The target is a single-stranded DNA-binding protein from Chloroflexota, or possibly one domain of it.

Target sequence: MSWNNDCRFIGNITHPPHFQRVGESRLPFLRLYLAVDDGREHTAYVRVVAYGDVALLTYPYLQAGSKIMVQARYRQRRRHDRNEKVHEFVADHIVFIDKIDWERGDAARARLQAAQEVSLAGGL

Starting nanobody, numbered sequentially along its chain: QVQLVESGGALVQPGGSLRLSCAASGFTSSTLIYRWYRQAPGKEREWVAGMMSTAIYASYEDSVKGRFTISRDDARNTVYLQMNSLKPEDTAVYYCNVDGSGSYWGQGTQVTVSS

Folding the sequences together gives this model.
């Protein structure tokens, strides 16, 4: 994380988290939308993405309504199919502020691990 | 190379206390999930407590709530289980599990609660 691009938000997840594996490396990818109070009776909605272990290890324990803090870097990217910029924050850390539902999360994590193992075995 | 080193298991009297340690080395992830499990003779392994390195709250199996506390030292990647008010039904082999880029288990440490 660079000193000139360091953002921190506390907010509630608004939509069910999205998880997928991207590219030939099958890099874990997580996308969240957070509702963040801006301190003037307004709510800002921010797009947060995460990669790798941050994505893989937090996703099973996240749900809509979860209150989290993210430490992130801001980025813009252009959508391939449109002349539009997307504003998003790449999370380096996701901190759970609310209590975690471990039973639900462990079951979801087990399902992700089983799916990865089948994929790595080459679809026998 | 990832290694887990468990310690602290002992024989104690009912009502006593123990602190278990699980030192994890070789992990490169800044996000880790720590769990304690236990297995009594002739029983299935059961989850006892869990903590994410980036979470404020830990979670506990109902029969140990208020008696056991999981904690961590993030600088050393070490997790602890403080066990108070120990009962004979807490007798088991206790296992540390740590998830990062993979899932790793210790060899277990024996806790025996008996007069």
């Amino acid at each position: 994380m660079s000193w000139n691009n360091d953002c921190r938000f506390i907010g509630n997840i608004t939509h069910p988290p999205h998880f997928q594996r991207v590219g030939e490396s099958r890099l874990p990818f997580l996308r969240l939308y957070l509702a963040v109070d801006d301190g003037r009776e307004h709510t800002a909605y921010v797009r947060v993405v995460a990669y790798g272990d941050v994505a893989l290890l937090t996703y099973p324990y996240l749900q809509a309504g979860s209150k989290i803090m993210v430490q992130a870097r801001y980025r813009q990217r252009r959508r391939h199919d449109r002349n539009e910029k997307v504003h998003e924050f790449v999370a380096d850390h996701i901190v759970f502020i609310d209590k975690i539902d471990w039973e639900r999360g462990d079951a979801a994590r087990a399902r992700l691990q089983a799916a990865q193992e089948v994929s790595l075995a080459g679809g026998l | 190379q990832v290694q887990l080193v468990e310690s602290g298991g002992a024989l104690v009297q009912p009502g006593g206390s123990l602190r278990l340690s699980c030192a994890a080395s070789g992990f490169t992830s800044s996000t880790l999930i720590y769990r304690w499990y236990r297995q009594a003779p002739g029983k299935e392994r059961e989850w006892v407590a869990g903590m994410m390195s980036t979470a404020i709250y830990a979670s506990y199996e109902d029969s140990v709530k208020g008696r056991f506390t999981i904690s961590r030292d993030d600088a050393r990647n070490t997790v602890y289980l403080q066990m108070n008010s120990l009962k004979p039904e807490d007798t088991a082999v206790y296992y540390c599990n740590v998830d990062g880029s993979g899932s790793y288990w210790g060899q277990g440490t024996q806790v025996t609660v008996s007069s």

All structures and binding effects described here are predicted by computation, and none has been measured.

The first candidate changes G to R at binder position 100, in CDR3, and ranks lower than the starting design. The glycine only grazes target D53 and L57, and with arginine the complex cannot be modelled reliably. One inference is that a long cationic side chain fits poorly here, despite the nearby aspartate. Glycine is retained.

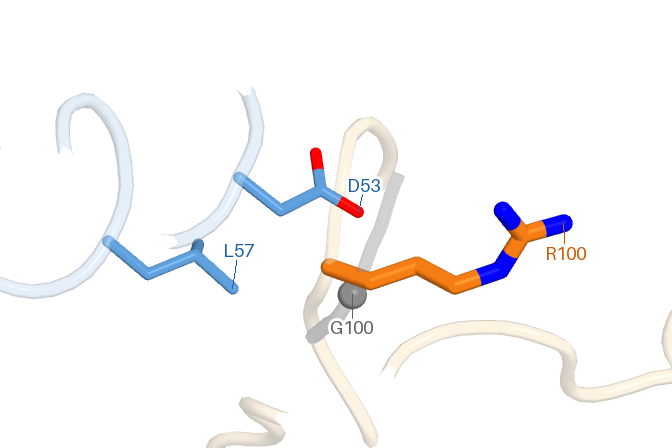
G to R at position 100 beside target D53 and L57, with the old side chain in gray, the new one in orange and target residues in blue. These views use one predicted model apiece and draw its polar contacts as dashes; only those that persist from model to model count as bonds in the text.

With G to M at position 50 and T to K at position 54, both in CDR2, the modelled interaction gets weaker. Binder G50 lies at the edge of target W102. Binder T54 sits along a target strand, resting against V95 and hydrogen bonding to the backbones of I94 and F96. The candidate has no dependable binding geometry, so crowding by methionine and disruption of the strand contact by lysine remain equally possible. Neither substitution is kept.

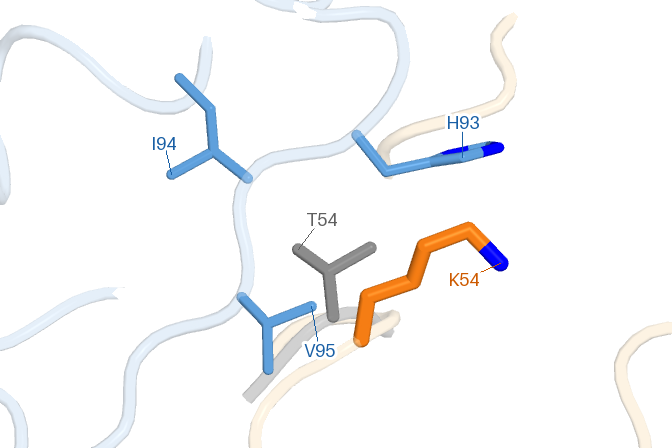
T to K at position 54, with target H93, I94 and V95.

Combining G to L at position 50 with S to T at position 59 is predicted to impair binding severely. Both original residues face target W102: the glycine brushes it, while the serine lies against it and forms a hydrogen bond. Added bulk may leave too little room for the indole ring, although the new structure is too uncertain to confirm this.

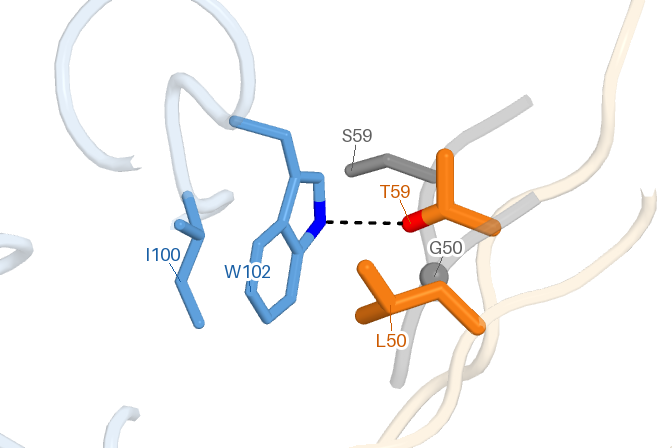
S to T at position 59 and G to L at position 50, with target I100 and W102.

The next candidate carries Y to S at position 57 and S to F at position 101, and it ranks lower. In CDR2, binder Y57 lies across target loop residues I97, D98 and K99, whereas serine makes no lasting contact. In CDR3, the phenylalanine merely trades a glancing contact with target D53 for one with L56. Binder T54 also loses its packing on target V95 and its backbone pairing with F96, and binder S29 stops packing against target D53. Removing the tyrosine may loosen CDR2, but the two substitutions are not tested separately.

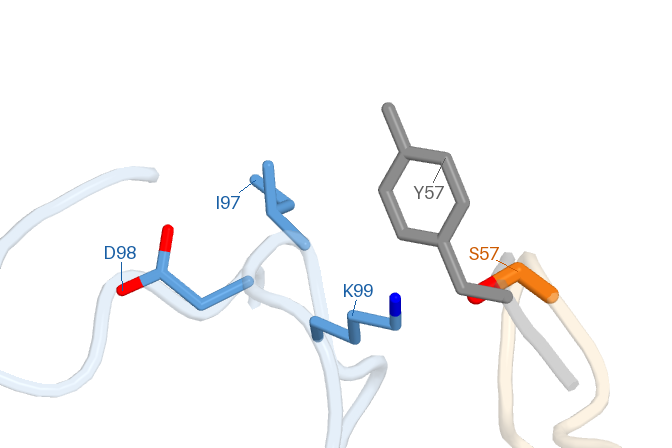
Y to S at position 57, with target I97, D98 and K99.

Pairing G to R at position 100 with S to A at position 103 makes the modelled interaction much weaker. Neither CDR3 residue is closely engaged beforehand: binder G100 skims target D53 and L57, and binder S103 has no persistent partner. The candidate cannot be placed on the target with confidence, and these sparse contacts do not explain the size of the drop.

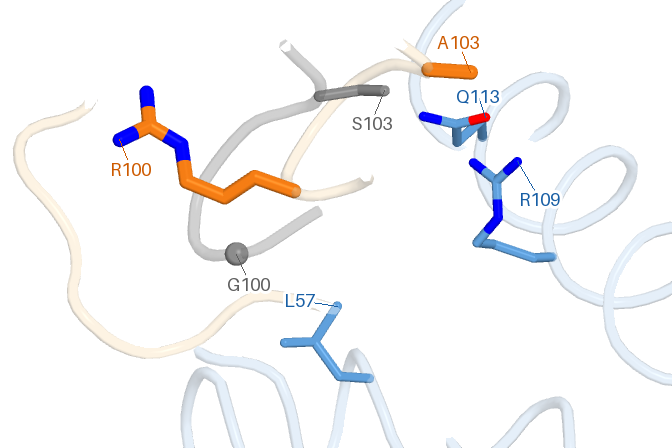
G to R at position 100 and S to A at position 103, with target L57, R109 and Q113.

Changing M to W at position 52 is predicted to impair binding. This CDR2 methionine nestles among target Y61, F96 and I100, a hydrophobic patch to which a flexible side chain can adapt. No trustworthy arrangement emerges with tryptophan, whose rigid double ring may be too large for the space.

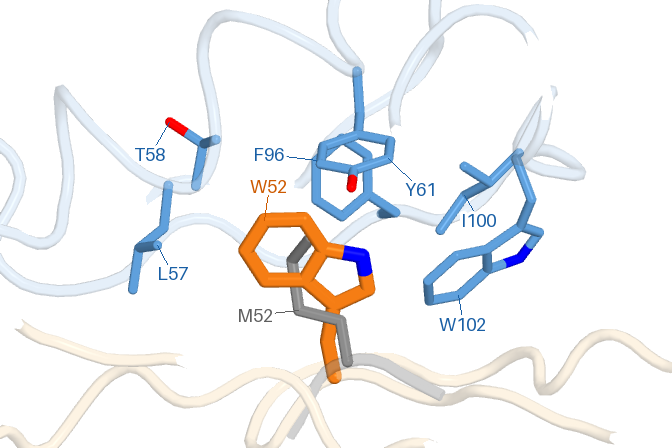
M to W at position 52, with target L57, T58, Y61, F96, I100 and W102.

A candidate with R to F at position 35, in CDR1, ranks far lower. The arginine forms a salt bridge with target D106, hydrogen bonds to Y61 and leans on W102, although it also lies near the like charge of target R109. Phenylalanine can supply neither polar interaction, and the resulting complex is poorly defined. The arginine's favorable contacts appear to outweigh any repulsion. The starting sequence remains the best design so far.

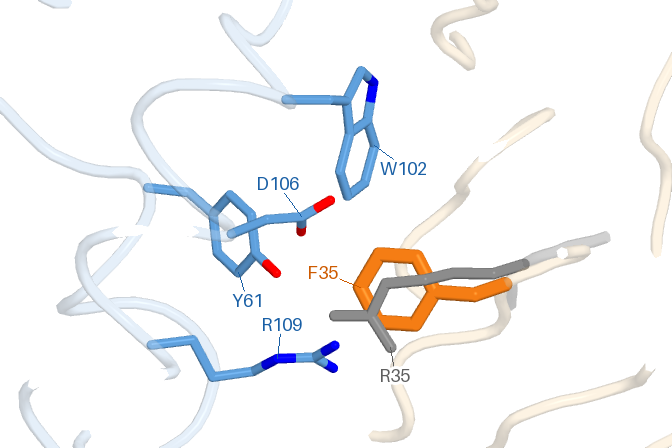
R to F at position 35, with target Y61, W102, D106 and R109.

After M to H at position 52, the modelled interaction gets much stronger. Histidine keeps the packing against target Y61 and F96, gives up that against I100, and adds a hydrogen bond to the backbone of target L57. Its compact ring plausibly suits a site that is aromatic but also offers a polar backbone group. Nearby, binder A55 comes to rest on target F96. The predicted gain comes despite the loss of packing by binder T54 on target V95 and by binder Y57 on target I97, and of the hydrogen bond from binder S59 to target W102. This candidate becomes the best design so far.

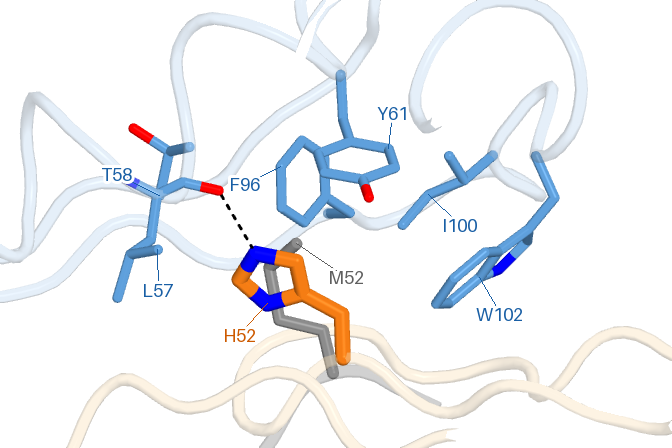
M to H at position 52, with target L57, T58, Y61, F96, I100 and W102.

On this new background, M to Y at position 51 together with H to W at position 52 ranks far lower. Binder M51 has only marginal contact with target W102, while binder H52 holds the hydrogen bond to the target L57 backbone. The new binding geometry is unresolved. The result agrees with tryptophan being oversized at position 52, though the tyrosine may also contribute.

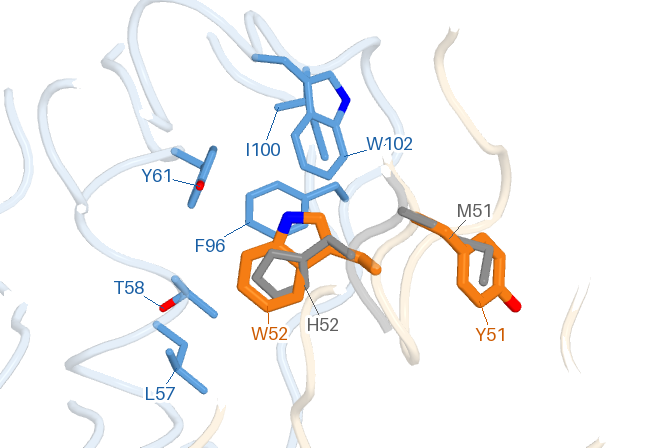
H to W at position 52 and M to Y at position 51, with target L57, T58, Y61, F96, I100 and W102.

Introducing H to R at position 52 and Y to R at position 57 is predicted to impair binding greatly. The histidine ring sits against target Y61 and F96, and the tyrosine against target D98 and K99. The replacements yield no reliable structure. Possible costs include burying a charge in the aromatic patch and placing another beside the target lysine.

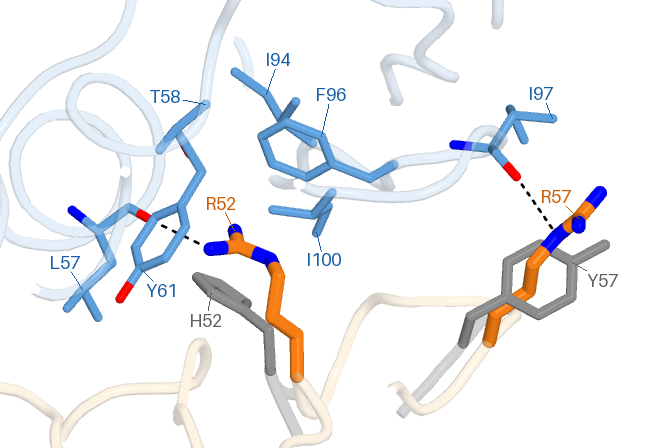
H to R at position 52 and Y to R at position 57, with target L57, T58, Y61, I94, F96, I97 and I100.

When Y to F at position 57 accompanies G to R at position 100, the modelled interaction becomes much weaker. In the best design so far, binder Y57 contacts target D98 and K99, and the backbone of binder G100 hydrogen bonds to target R109. The candidate's own contacts cannot be assigned with confidence. Arginine is a reasonable suspect, since it lowers the ranking alone in the starting design, but the missing tyrosine hydroxyl could matter too.

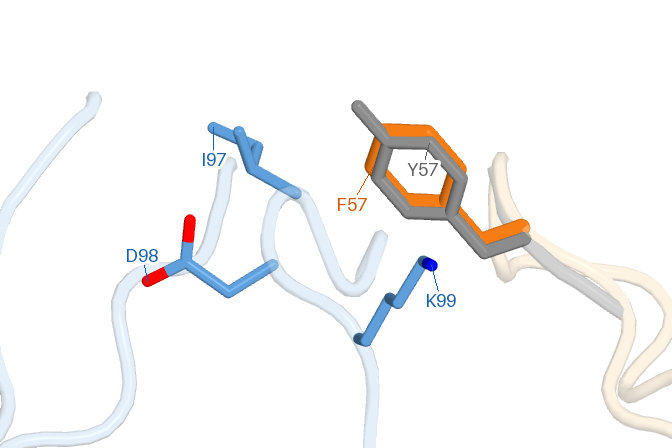
Y to F at position 57, with target I97, D98 and K99.

The substitutions I to W at position 56 and Y to N at position 57 are together predicted to improve binding. The isoleucine pairs its backbone with target F96 and packs against I97, whereas tryptophan hydrogen bonds to the I97 backbone and lies against K99. Asparagine gives up the tyrosine's contact with target D98, keeps K99, and hydrogen bonds to the I100 backbone and, through its own backbone, to W102.

Elsewhere, binder T31 gains packing on target D53 and V54. Binder H52 now reaches target W102, while binder R35 and framework W47 cease to pack there, and binder S29 loses its hydrogen bond to target D53. The new pair seems to match the exposed backbone of the target loop more closely, although neither substitution can be credited alone. Both are carried forward alongside binder H52.

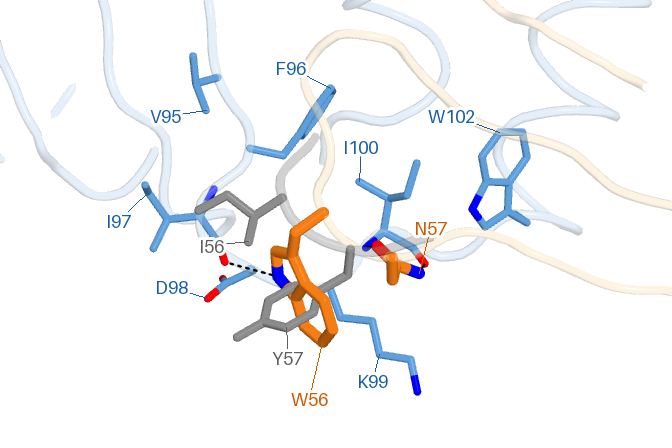
Y to N at position 57 and I to W at position 56, with target V95, F96, I97, D98, K99, I100 and W102.

Changing T to S at position 54 and A to P at position 55 gives a candidate that ranks far lower. Binder T54 engages the target strand from I94 to F96, and binder A55 fits against target F96 and I100. Neither replacement holds a stable contact. Binder W56 also shifts from target K99 toward V95 and the F96 backbone. Proline restricts the backbone and lacks an amide hydrogen, while serine lacks threonine's methyl group, so either could unsettle this turn.

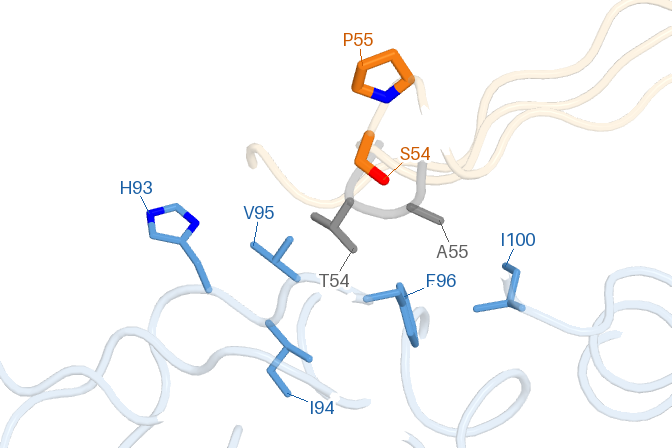
T to S at position 54 and A to P at position 55, with target H93, I94, V95, F96 and I100.

With S to Y at position 29 and A to F at position 58, the ranking is essentially unchanged. The CDR1 tyrosine rests on target D53 as serine does, and the CDR2 phenylalanine, like alanine, only grazes target W102. Both rings seem to be tolerated without finding new partners, and neither is adopted.

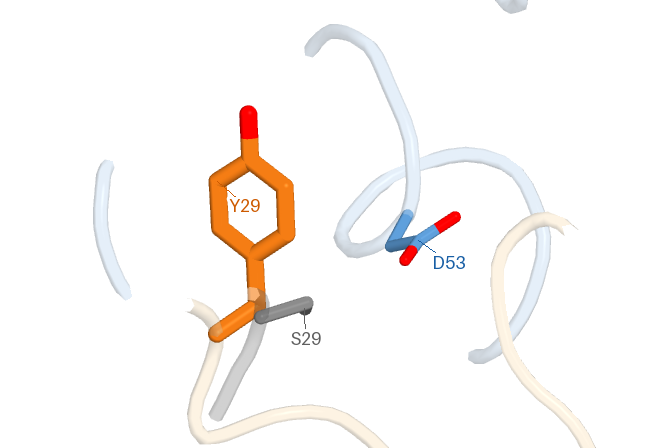
S to Y at position 29, with target D53.

Another candidate combines S to N at position 29 with S to T at position 30, leaving predicted binding about the same. Asparagine adds a hydrogen bond to target D53, while threonine preserves a faint contact with target H93. A hydrogen bond at the rim of an interface may do little more than replace one with water. Both serines are retained.

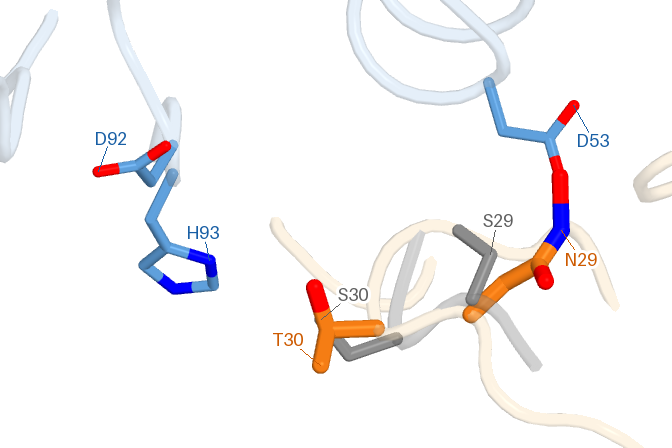
S to N at position 29 and S to T at position 30, with target D53, D92 and H93.

The single substitution H to N at position 52 makes the modelled interaction much weaker. At this stage the histidine hydrogen bonds to the target L57 backbone and fits among Y61, F96 and W102. Asparagine can often mimic a histidine hydrogen bond, yet here it gives no convincing complex. This suggests that polarity is insufficient without the ring's shape and packing surface.

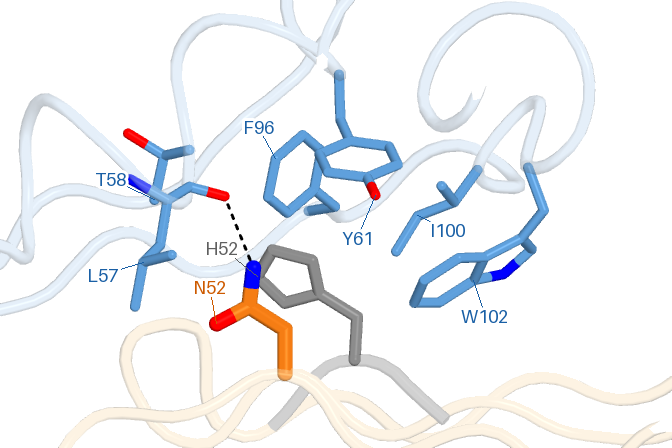
H to N at position 52, with target L57, T58, Y61, F96, I100 and W102.

Together, R to Q at position 35 and A to I at position 55 are predicted to impair binding sharply. Neutral glutamine cannot reproduce the arginine's salt bridge to target D106, and isoleucine brings a branched side chain to the place where alanine already meets target F96 and I100. Lost charge pairing and crowding are both plausible, but the modelled complex is too doubtful to distinguish them.

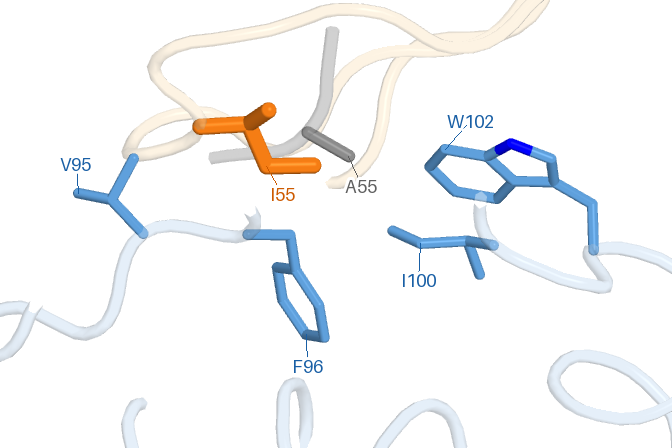
A to I at position 55, with target V95, F96, I100 and W102.

In CDR3, G to S at position 100 with S to Q at position 103 ranks higher. The glycine has only fleeting contacts with target D53, L56, L57 and R109, whereas binder S100 hydrogen bonds to D53. Neighboring binder S101 gains a hydrogen bond to the same aspartate, and binder H52 gains packing on target I100. At position 103, a marginal contact with target Q113 gives way to no consistent contact. Small hydroxyl donors around the carboxylate are the likeliest explanation, although the serine is not tested alone. Both substitutions are carried forward.

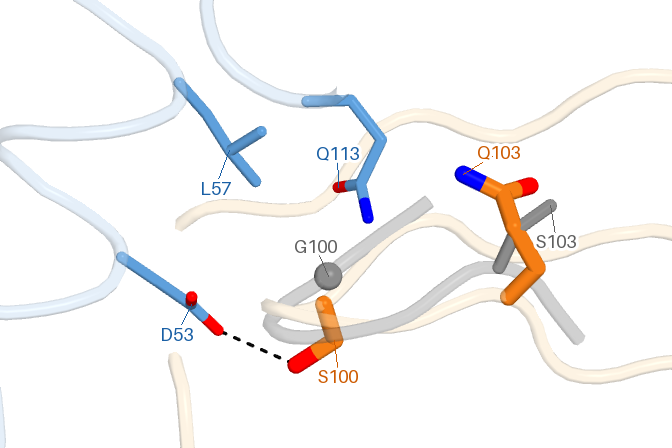
G to S at position 100 and S to Q at position 103, with target D53, L57 and Q113.

With H to F at position 52 and S to K at position 59, the modelled interaction gets much weaker. Phenylalanine packs broadly against target L57, Y61, F96, I100 and W102, but the hydrogen bond to the L57 backbone disappears. Lysine lies against target W102, as serine does. Binder S29 regains its hydrogen bond to target D53, while binder T31 loses packing on target D53 and V54, and binder T54 loses its backbone pairing with target F96. Hydrophobic contact may be unable to replace the histidine's polar anchor, though the lysine could share responsibility. Neither substitution is kept.

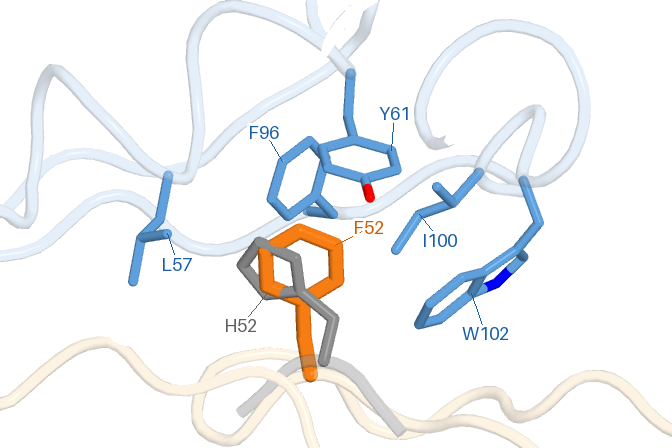
H to F at position 52, with target L57, Y61, F96, I100 and W102.

The best design overall carries M to H at position 52, I to W at position 56, Y to N at position 57, G to S at position 100 and S to Q at position 103. It ranks far higher than the starting design, and its interface is predicted with confidence.

Final sequence: QVQLVESGGALVQPGGSLRLSCAASGFTSSTLIYRWYRQAPGKEREWVAGMHSTAWNASYEDSVKGRFTISRDDARNTVYLQMNSLKPEDTAVYYCNVDSSGQYWGQGTQVTVSS

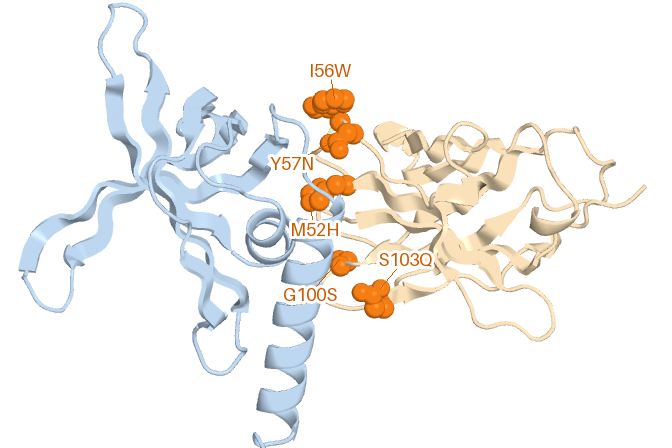
The whole final complex, with the target in pale blue, the binder in pale orange and the side chains that differ from the start as orange spheres.

Against this target, the predictions favor a binder whose CDR2 combines close packing with hydrogen bonds to the target backbone. The clearest preference is histidine at binder position 52, which places a compact ring among target Y61, I100 and W102 while bonding to the L57 backbone. Methionine, tryptophan and asparagine are less favorable there, as are the candidates containing arginine or phenylalanine. Threonine and alanine at binder positions 54 and 55 suit the target strand around F96, and tryptophan and asparagine at positions 56 and 57 are favored as a pair along the following loop.

Around this core, the preferred design uses binder T31 and I33 to cover the target helix at L57. It pairs binder R35 with target D106 and binder D99 with target R109, and offers target D53 small hydroxyl groups from binder positions 100 and 101.

The predictions argue against removing the arginine at binder position 35 or introducing one at position 100. With less certainty, because the evidence comes from paired substitutions, they also disfavor enlarging binder G50 or S59 beside target W102, replacing binder T54, and placing proline or isoleucine at position 55. The larger side chains tried at binder positions 29, 30 and 58 are tolerated but bring no predicted gain in binding.